The target is the ASCH domain-containing protein from Archaeoglobus profundus.

Target sequence: MRFRSLRAVSQLMRKGVVATMRNGKYHDLIGREIVIRDSRNIVFAKARVIAVFENLKVFRKLLWKYSGFESLEAWEEKARELNMGRLPKYIVLLKLTEKLKTDPLCGFESAKELLKHTV

Starting binder sequence: QEEEELLEERLDRIVKRILRLIDLLLEEEDAEGIRRQYWRIYALLYEVKRALEREEEEEEEEEEEEE

Here is the predicted structure of the unmutated complex.
């Protein structure tokens, strides 16, 4: 599973849990570990699939606090941005199980550096 | 009247149960334990989906009648 949002990666790595919107069907993977990749496709973690939800408003309101975003609206906006203006079909809940030796911040060191210089 | 209250109360109870089951699943370390507990969530998710589909159908019928 690839993450393109630093907010979602930070949520997973710092809180050990993330909710993410996906079009793929992860139902058969519930209870299993999957590899987590950054925007460069570099594996940086393993996470367990905890649950899969249909992407209904009621479930977004329930799960946005696990998204890493400041609000439900911010999460929905980012999901639309990454999915051609449409919300993905599913919400997948993941629990961090392993941090890999690969520096997961190689792809995010540039973003951290930009944040330090952009203020 | 009562049907509207029952639906809201039912949805609220289901959502609260889902939240509690999510908390339990997040504590669970065993893959088979997670799959077994997920069936409970799946049944509740399905109930929520069905209730919302009925509400959507009723809204569509009301709009047609008003036009």
């Amino acid at each position: 599973m690839r993450f393109r949002s630093l907010r979602a990666v930070s949520q997973l790595m710092r809180k050990g849990v993330v909710a993410t919107m996906r079009n793929g069907k992860y139902h058969d993977l519930i209870g299993r570990e999957i590899v987590i990749r950054d925007s460069r496709n570099i594996v940086f973690a393993k996470a367990r699939v905890i649950a899969v939800f249909e992407n209904l408003k009621v479930f977004r309101k329930l799960l946005w606090k696990y998204s890493g975003f400041e609000s439900l609206e911010a999460w929905e906006e980012k999901a639309r941005e990454l999915n051609m203006g449409r919300l993905p079909k599913y919400i997948v809940l993941l629990k961090l199980t392993e941090k890999l030796k690969t520096d997961p911040l190689c792809g995010f060191e540039s973003a951290k550096e930009l944040l330090k210089h952009t203020v | 009247q009562e049907e509207e209250e029952l639906l809201e109360e039912r949805l609220d109870r289901i959502v609260k149960r889902i939240l509690r089951l999510i908390d339990l699943l997040l504590e669970e370390e065993d893959a088979e334990g997670i799959r077994r507990q997920y069936w409970r969530i799946y049944a509740l998710l399905y109930e929520v989906k069905r209730a919302l589909e009925r509400e959507e159908e009723e809204e569509e019928e009301e709009e047609e009648e008003e036009e």

All the structures here are computed, as is every verdict on whether a mutation helps, hurts or leaves binding alone; nothing is measured.

L25->K, in the binder's first helix, is predicted to be deleterious. It swaps a hydrophobic side chain for a long, positively charged one. Neither the starting design nor this mutant can be placed reliably on the target, so there are no contacts to explain the drop. The starting design remains the baseline.

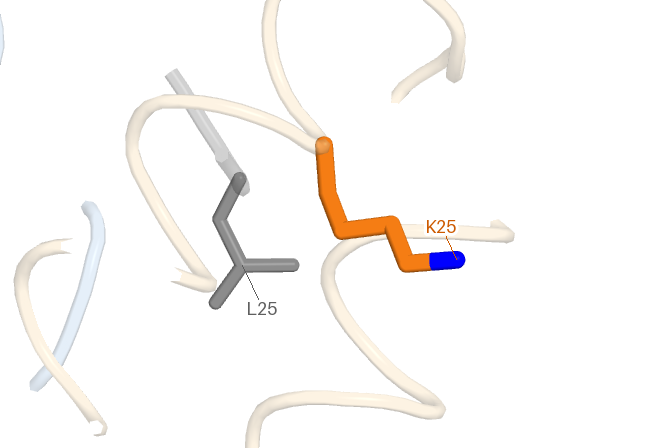
L25->K with the old binder laid onto the new pose and no target residue near enough to draw; close-ups show the old side chain in gray, the new one in orange and target residues in blue. Here and below, any dashes link polar atoms that lie close in one sampled model; the text goes by what most predictions agree on, which may be fewer bonds.

L19->V, also in the first helix, is predicted to be neutral. Where the baseline has no dependable binding mode, the mutant's valine rests against target L62. That is a reasonable hydrophobic pairing, but it brings no overall gain, and the baseline keeps its leucine.

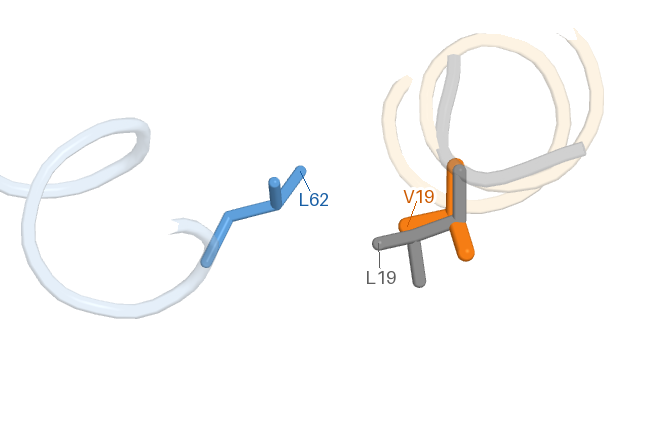
L19->V, shown with target L62.

With E29->I, in the loop between the binder's two helices, the modelled interaction is essentially unchanged. A negative charge gives way to a branched hydrocarbon, yet the binder's placement is as uncertain as before. The mutation is not kept.

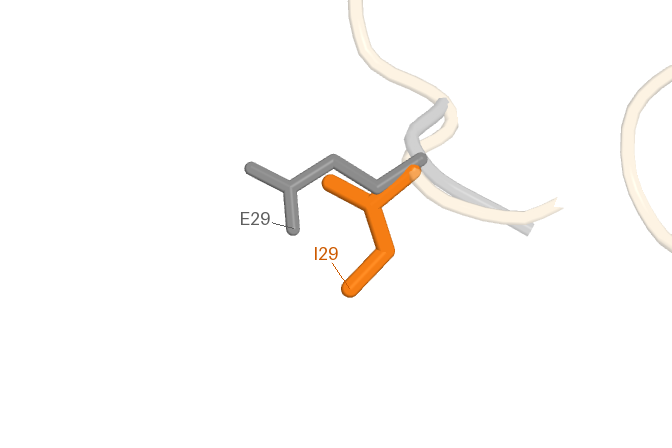
L29's loop position is not shown with any target residue in this view of E29->I, as none lies close enough to draw.

Trying E29->T at the same position also has a neutral predicted effect. Threonine is small and polar, so it removes the charge without adding much greasy surface. Again no trustworthy complex emerges, and the baseline stands.

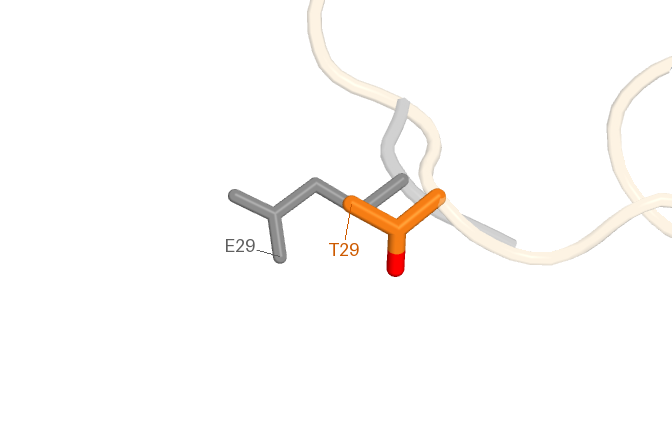
E29->T, with no target residue within drawing range.

E29->L leaves the modelled interface no better and no worse, and the docking is still unresolved. Glutamate, isoleucine, threonine and leucine all fare about equally, which suggests that this loop side chain is not what limits the starting design. E29 stays.

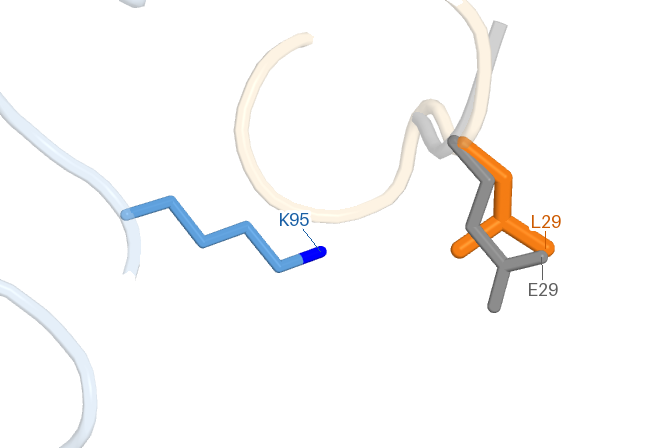
E29->L, shown with target K95.

A31->S, near the start of the binder's second helix, is predicted to be neutral. Serine adds a hydroxyl that could form a hydrogen bond, but there is no reliable binding mode, with or without it, in which to look for a partner. Alanine remains in the baseline.

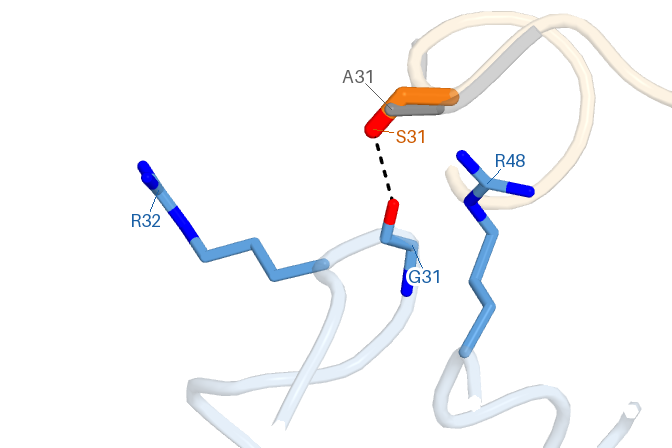
A31->S, shown with target G31, R32 and R48.

With A31->G, the modelled interface improves. The binder now takes up a defined position, with its new glycine just grazing the target's own G31 and R48. Such light contact is unlikely to be worth much in itself. More plausibly, the helix passes so close to the target here that even a methyl group gets in the way, which would also explain why serine offers nothing. This mutant becomes the baseline.

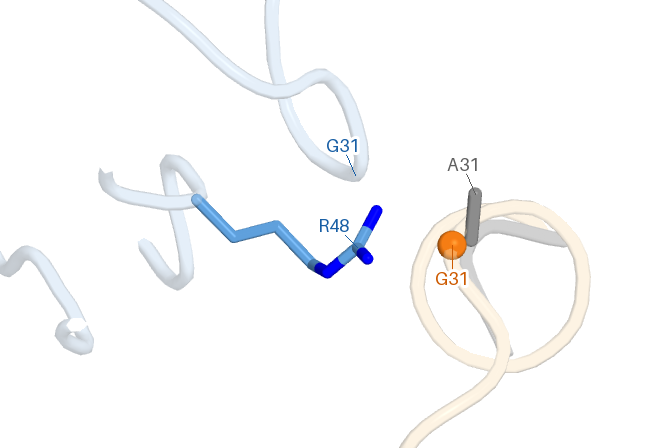
A31->G, shown with target G31 and R48.

The predicted effect of I18->T, in the first helix, is negative. In the baseline, the isoleucine lightly brushes target F53, F59 and L62, all hydrophobic. Threonine keeps the branched shape but is shorter and carries a hydroxyl, and with it the binder's placement becomes uncertain again. It probably covers this nonpolar patch less well. I18 is retained.

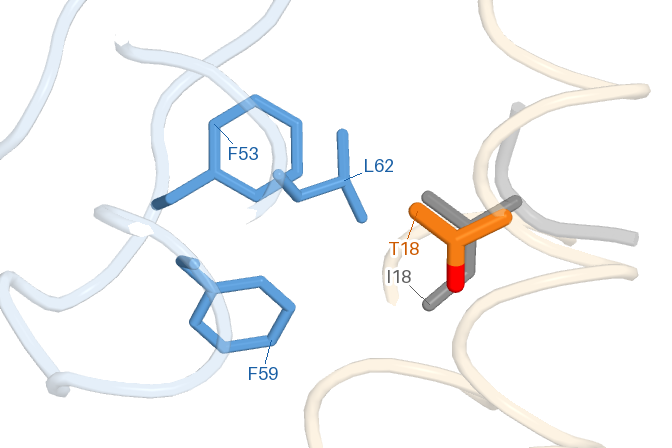
I18->T, shown with target F53, F59 and L62.

L26->T, toward the end of the first helix, makes the modelled interaction much weaker. The leucine lies against target V17 and I50, and its backbone hydrogen bonds to target K95. The mutant has no credible docked arrangement. A short, polar side chain that branches right next to the backbone presumably cannot reach across those hydrophobic residues as leucine does. The baseline is unchanged.

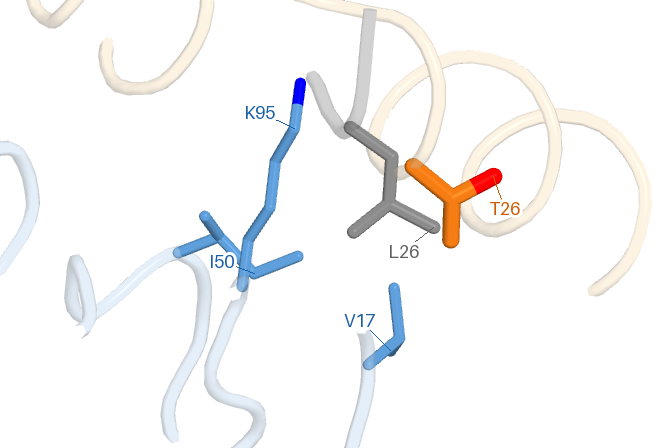
L26->T, shown with target V17, I50 and K95.

Binder mutation G31->D is predicted to be strongly deleterious. The glycine's close approach to target G31 and R48 gives way to a complex that cannot be modelled with confidence. An aspartate might look attractive near target R32 and R48, but the series at this position suggests that space matters more than charge: glycine does best, alanine and serine are alike, and aspartate falls far short of glycine. The glycine stays.

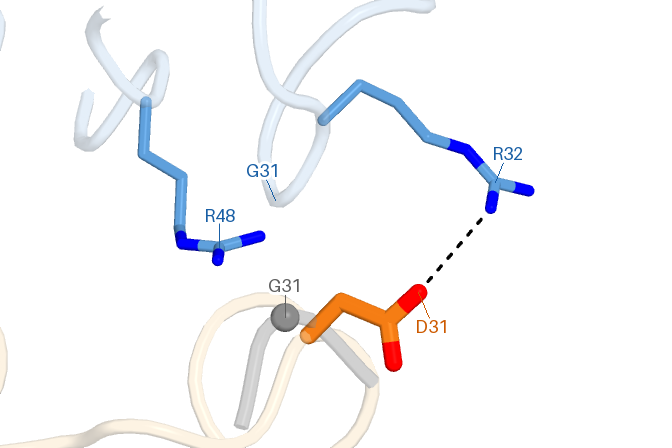
Binder G31->D, shown with target G31, R32 and R48.

With I18->M, the modelled interface deteriorates sharply. The isoleucine's light contacts with target F53, F59 and L62 are not replaced by closer ones; instead, the whole binding mode becomes doubtful. Methionine is hydrophobic too, so polarity cannot be the whole story at this position. Taken with the threonine mutant, this hints that the site prefers a side chain that is both nonpolar and compactly branched. The baseline keeps I18.

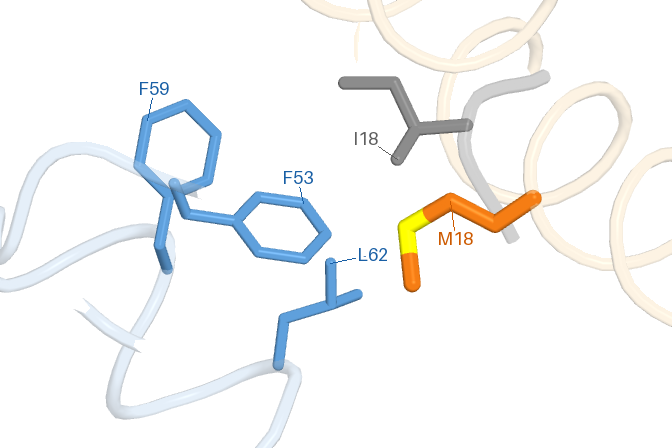
I18->M laid onto the earlier design's pose, shown with target F53, F59 and L62.

L26->I has a negative predicted effect. The isoleucine keeps the contact with target V17 and the backbone hydrogen bond to target K95, but it touches target Y66 in place of I50. Elsewhere, binder R35 loses its hydrogen bond to the backbone of target D28. Like threonine, isoleucine branches at the beta carbon, and that shape seems to fit less well than leucine's, although staying hydrophobic may limit the damage. L26 is kept.

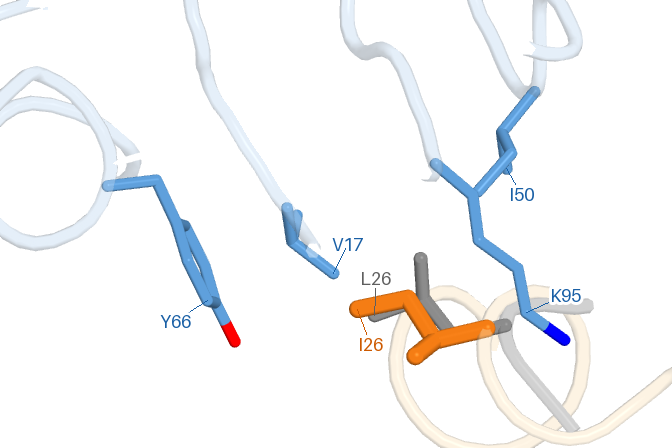
L26->I, shown with target V17, I50, Y66 and K95.

For I22->Y, in the first helix, the modelled interaction gets far weaker. The baseline's isoleucine sits against target F53, whereas the tyrosine mutant cannot be docked convincingly. Pairing one aromatic ring with another can work well, but only if there is room. The likely problem is that a large, rigid ring with a polar tip does not fit the space isoleucine occupies. The mutation is dropped.

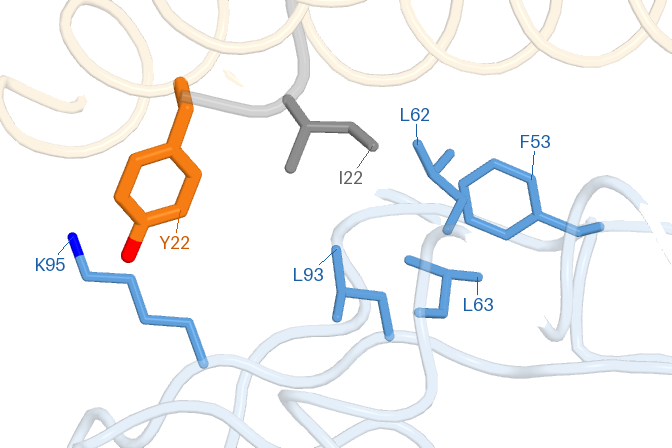
I22->Y laid onto the earlier design's pose, shown with target F53, L62, L63, L93 and K95.

V15->L, earlier in the first helix, is predicted to be strongly beneficial. Valine only skims target V58 and L62, while leucine makes solid contact with F59 and L62 on the same target helix. The extra reach apparently closes a gap over this hydrophobic surface, and leucine is also the better helix former. The new baseline carries both A31->G and V15->L.

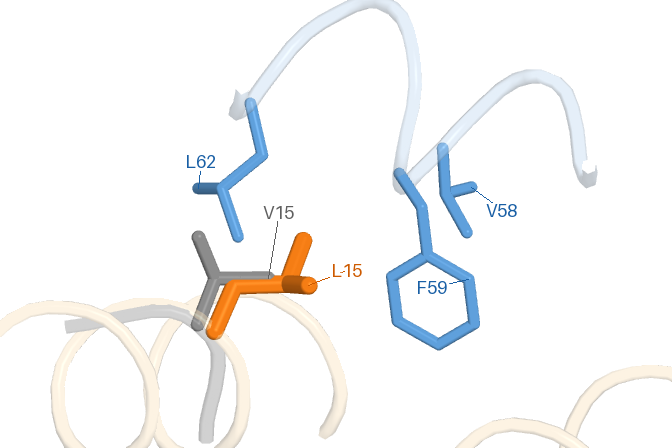
V15->L, shown with target V58, F59 and L62.

With L45->A, in the second helix, the modelled interaction gets stronger. Leucine touches target F53 and F59, and alanine keeps only F59. Other binder residues gain, however: I18 and I41 now sit firmly against target F53, and I34 against target I50. A reasonable reading is that the leucine props the binder slightly away from the target, and trimming it lets both helices settle. The mutation joins the baseline.

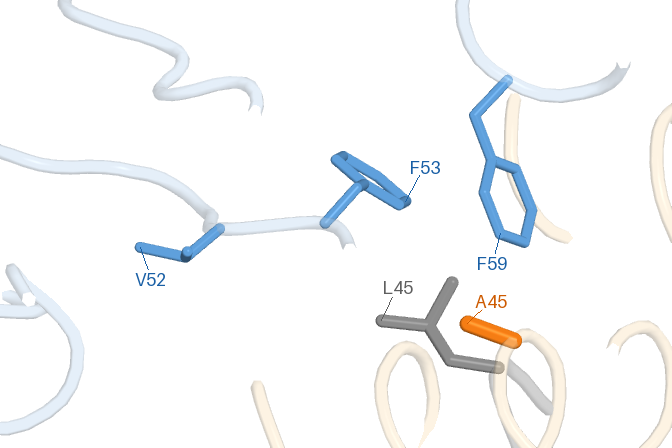
L45->A, shown with target V52, F53 and F59.

The predicted effect of I41->E, about a turn earlier in that helix, is strongly negative. The isoleucine covers part of target F53, and with glutamate the binder no longer has a well-defined place on the target. Pressing a carboxylate against a phenyl ring probably costs the charge its surrounding water while giving up hydrophobic contact. I41 stays.

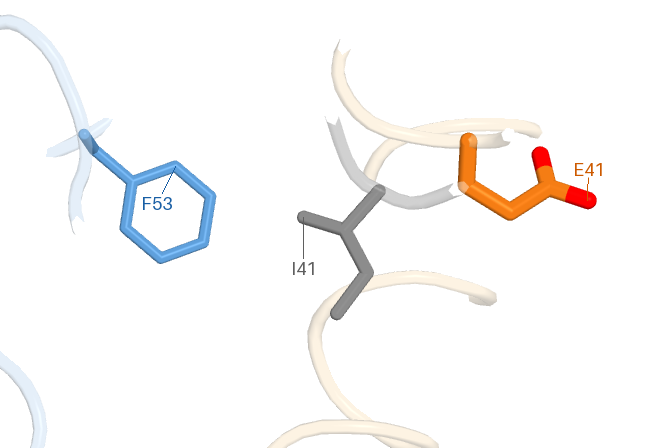
I41->E laid onto the earlier design's pose, shown with target F53.

The best design overall is therefore the starting sequence with V15->L, A31->G and L45->A. Its modelled interface is much improved over the start and is predicted with confidence.

Final binder sequence: QEEEELLEERLDRILKRILRLIDLLLEEEDGEGIRRQYWRIYALAYEVKRALEREEEEEEEEEEEEE

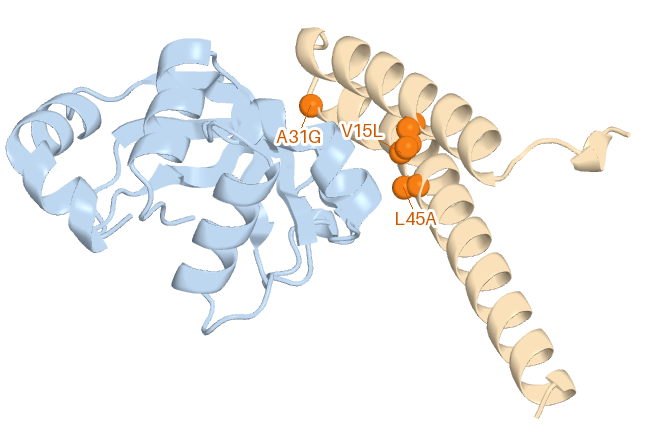
The whole final complex, with the target in pale blue, the binder in pale orange and the side chains that differ from the start as orange spheres.

What the predictions favor against this target is a closely fitted hydrophobic face spread over both binder helices. At its center, binder I18, I22 and I41 gather around target F53, with I22 also reaching L93. The target helix bearing V58, F59 and L62 is covered by binder L15, I18 and L19 from the first helix and A45, V48 and L52 from the second. At the other end, binder L25, L26 and I34 meet target I50, L26 also touches V17, and Y38 lies against I30 and A51.

Polar contacts complete the modelled interface. Binder R35 hydrogen bonds to the backbone of target D28 and I30, although it sits near the like charge of target R32. Binder Y38 bonds to the backbone of target V52, the backbone of binder L26 to target K95, and binder K49 forms a salt bridge with target E54. The side chains of R35, Y38 and K49 are never mutated, so their individual worth is untested.

On the binder, the predictions favor leucine at 15 and 26, isoleucine at 18, 22 and 41, and very little bulk at the apparent tight spots, with glycine at 31 and alanine at 45. Position 19 accepts valine and loop position 29 seems indifferent, though both are tested only in the poorly docked starting design. They disfavor charge at 25, 31 and 41, threonine at 18 or 26, and a bulky aromatic at 22. Even hydrophobic swaps, such as methionine at 18 or isoleucine at 26, are predicted to weaken binding, so each side chain needs the right size and shape as well as the right chemistry.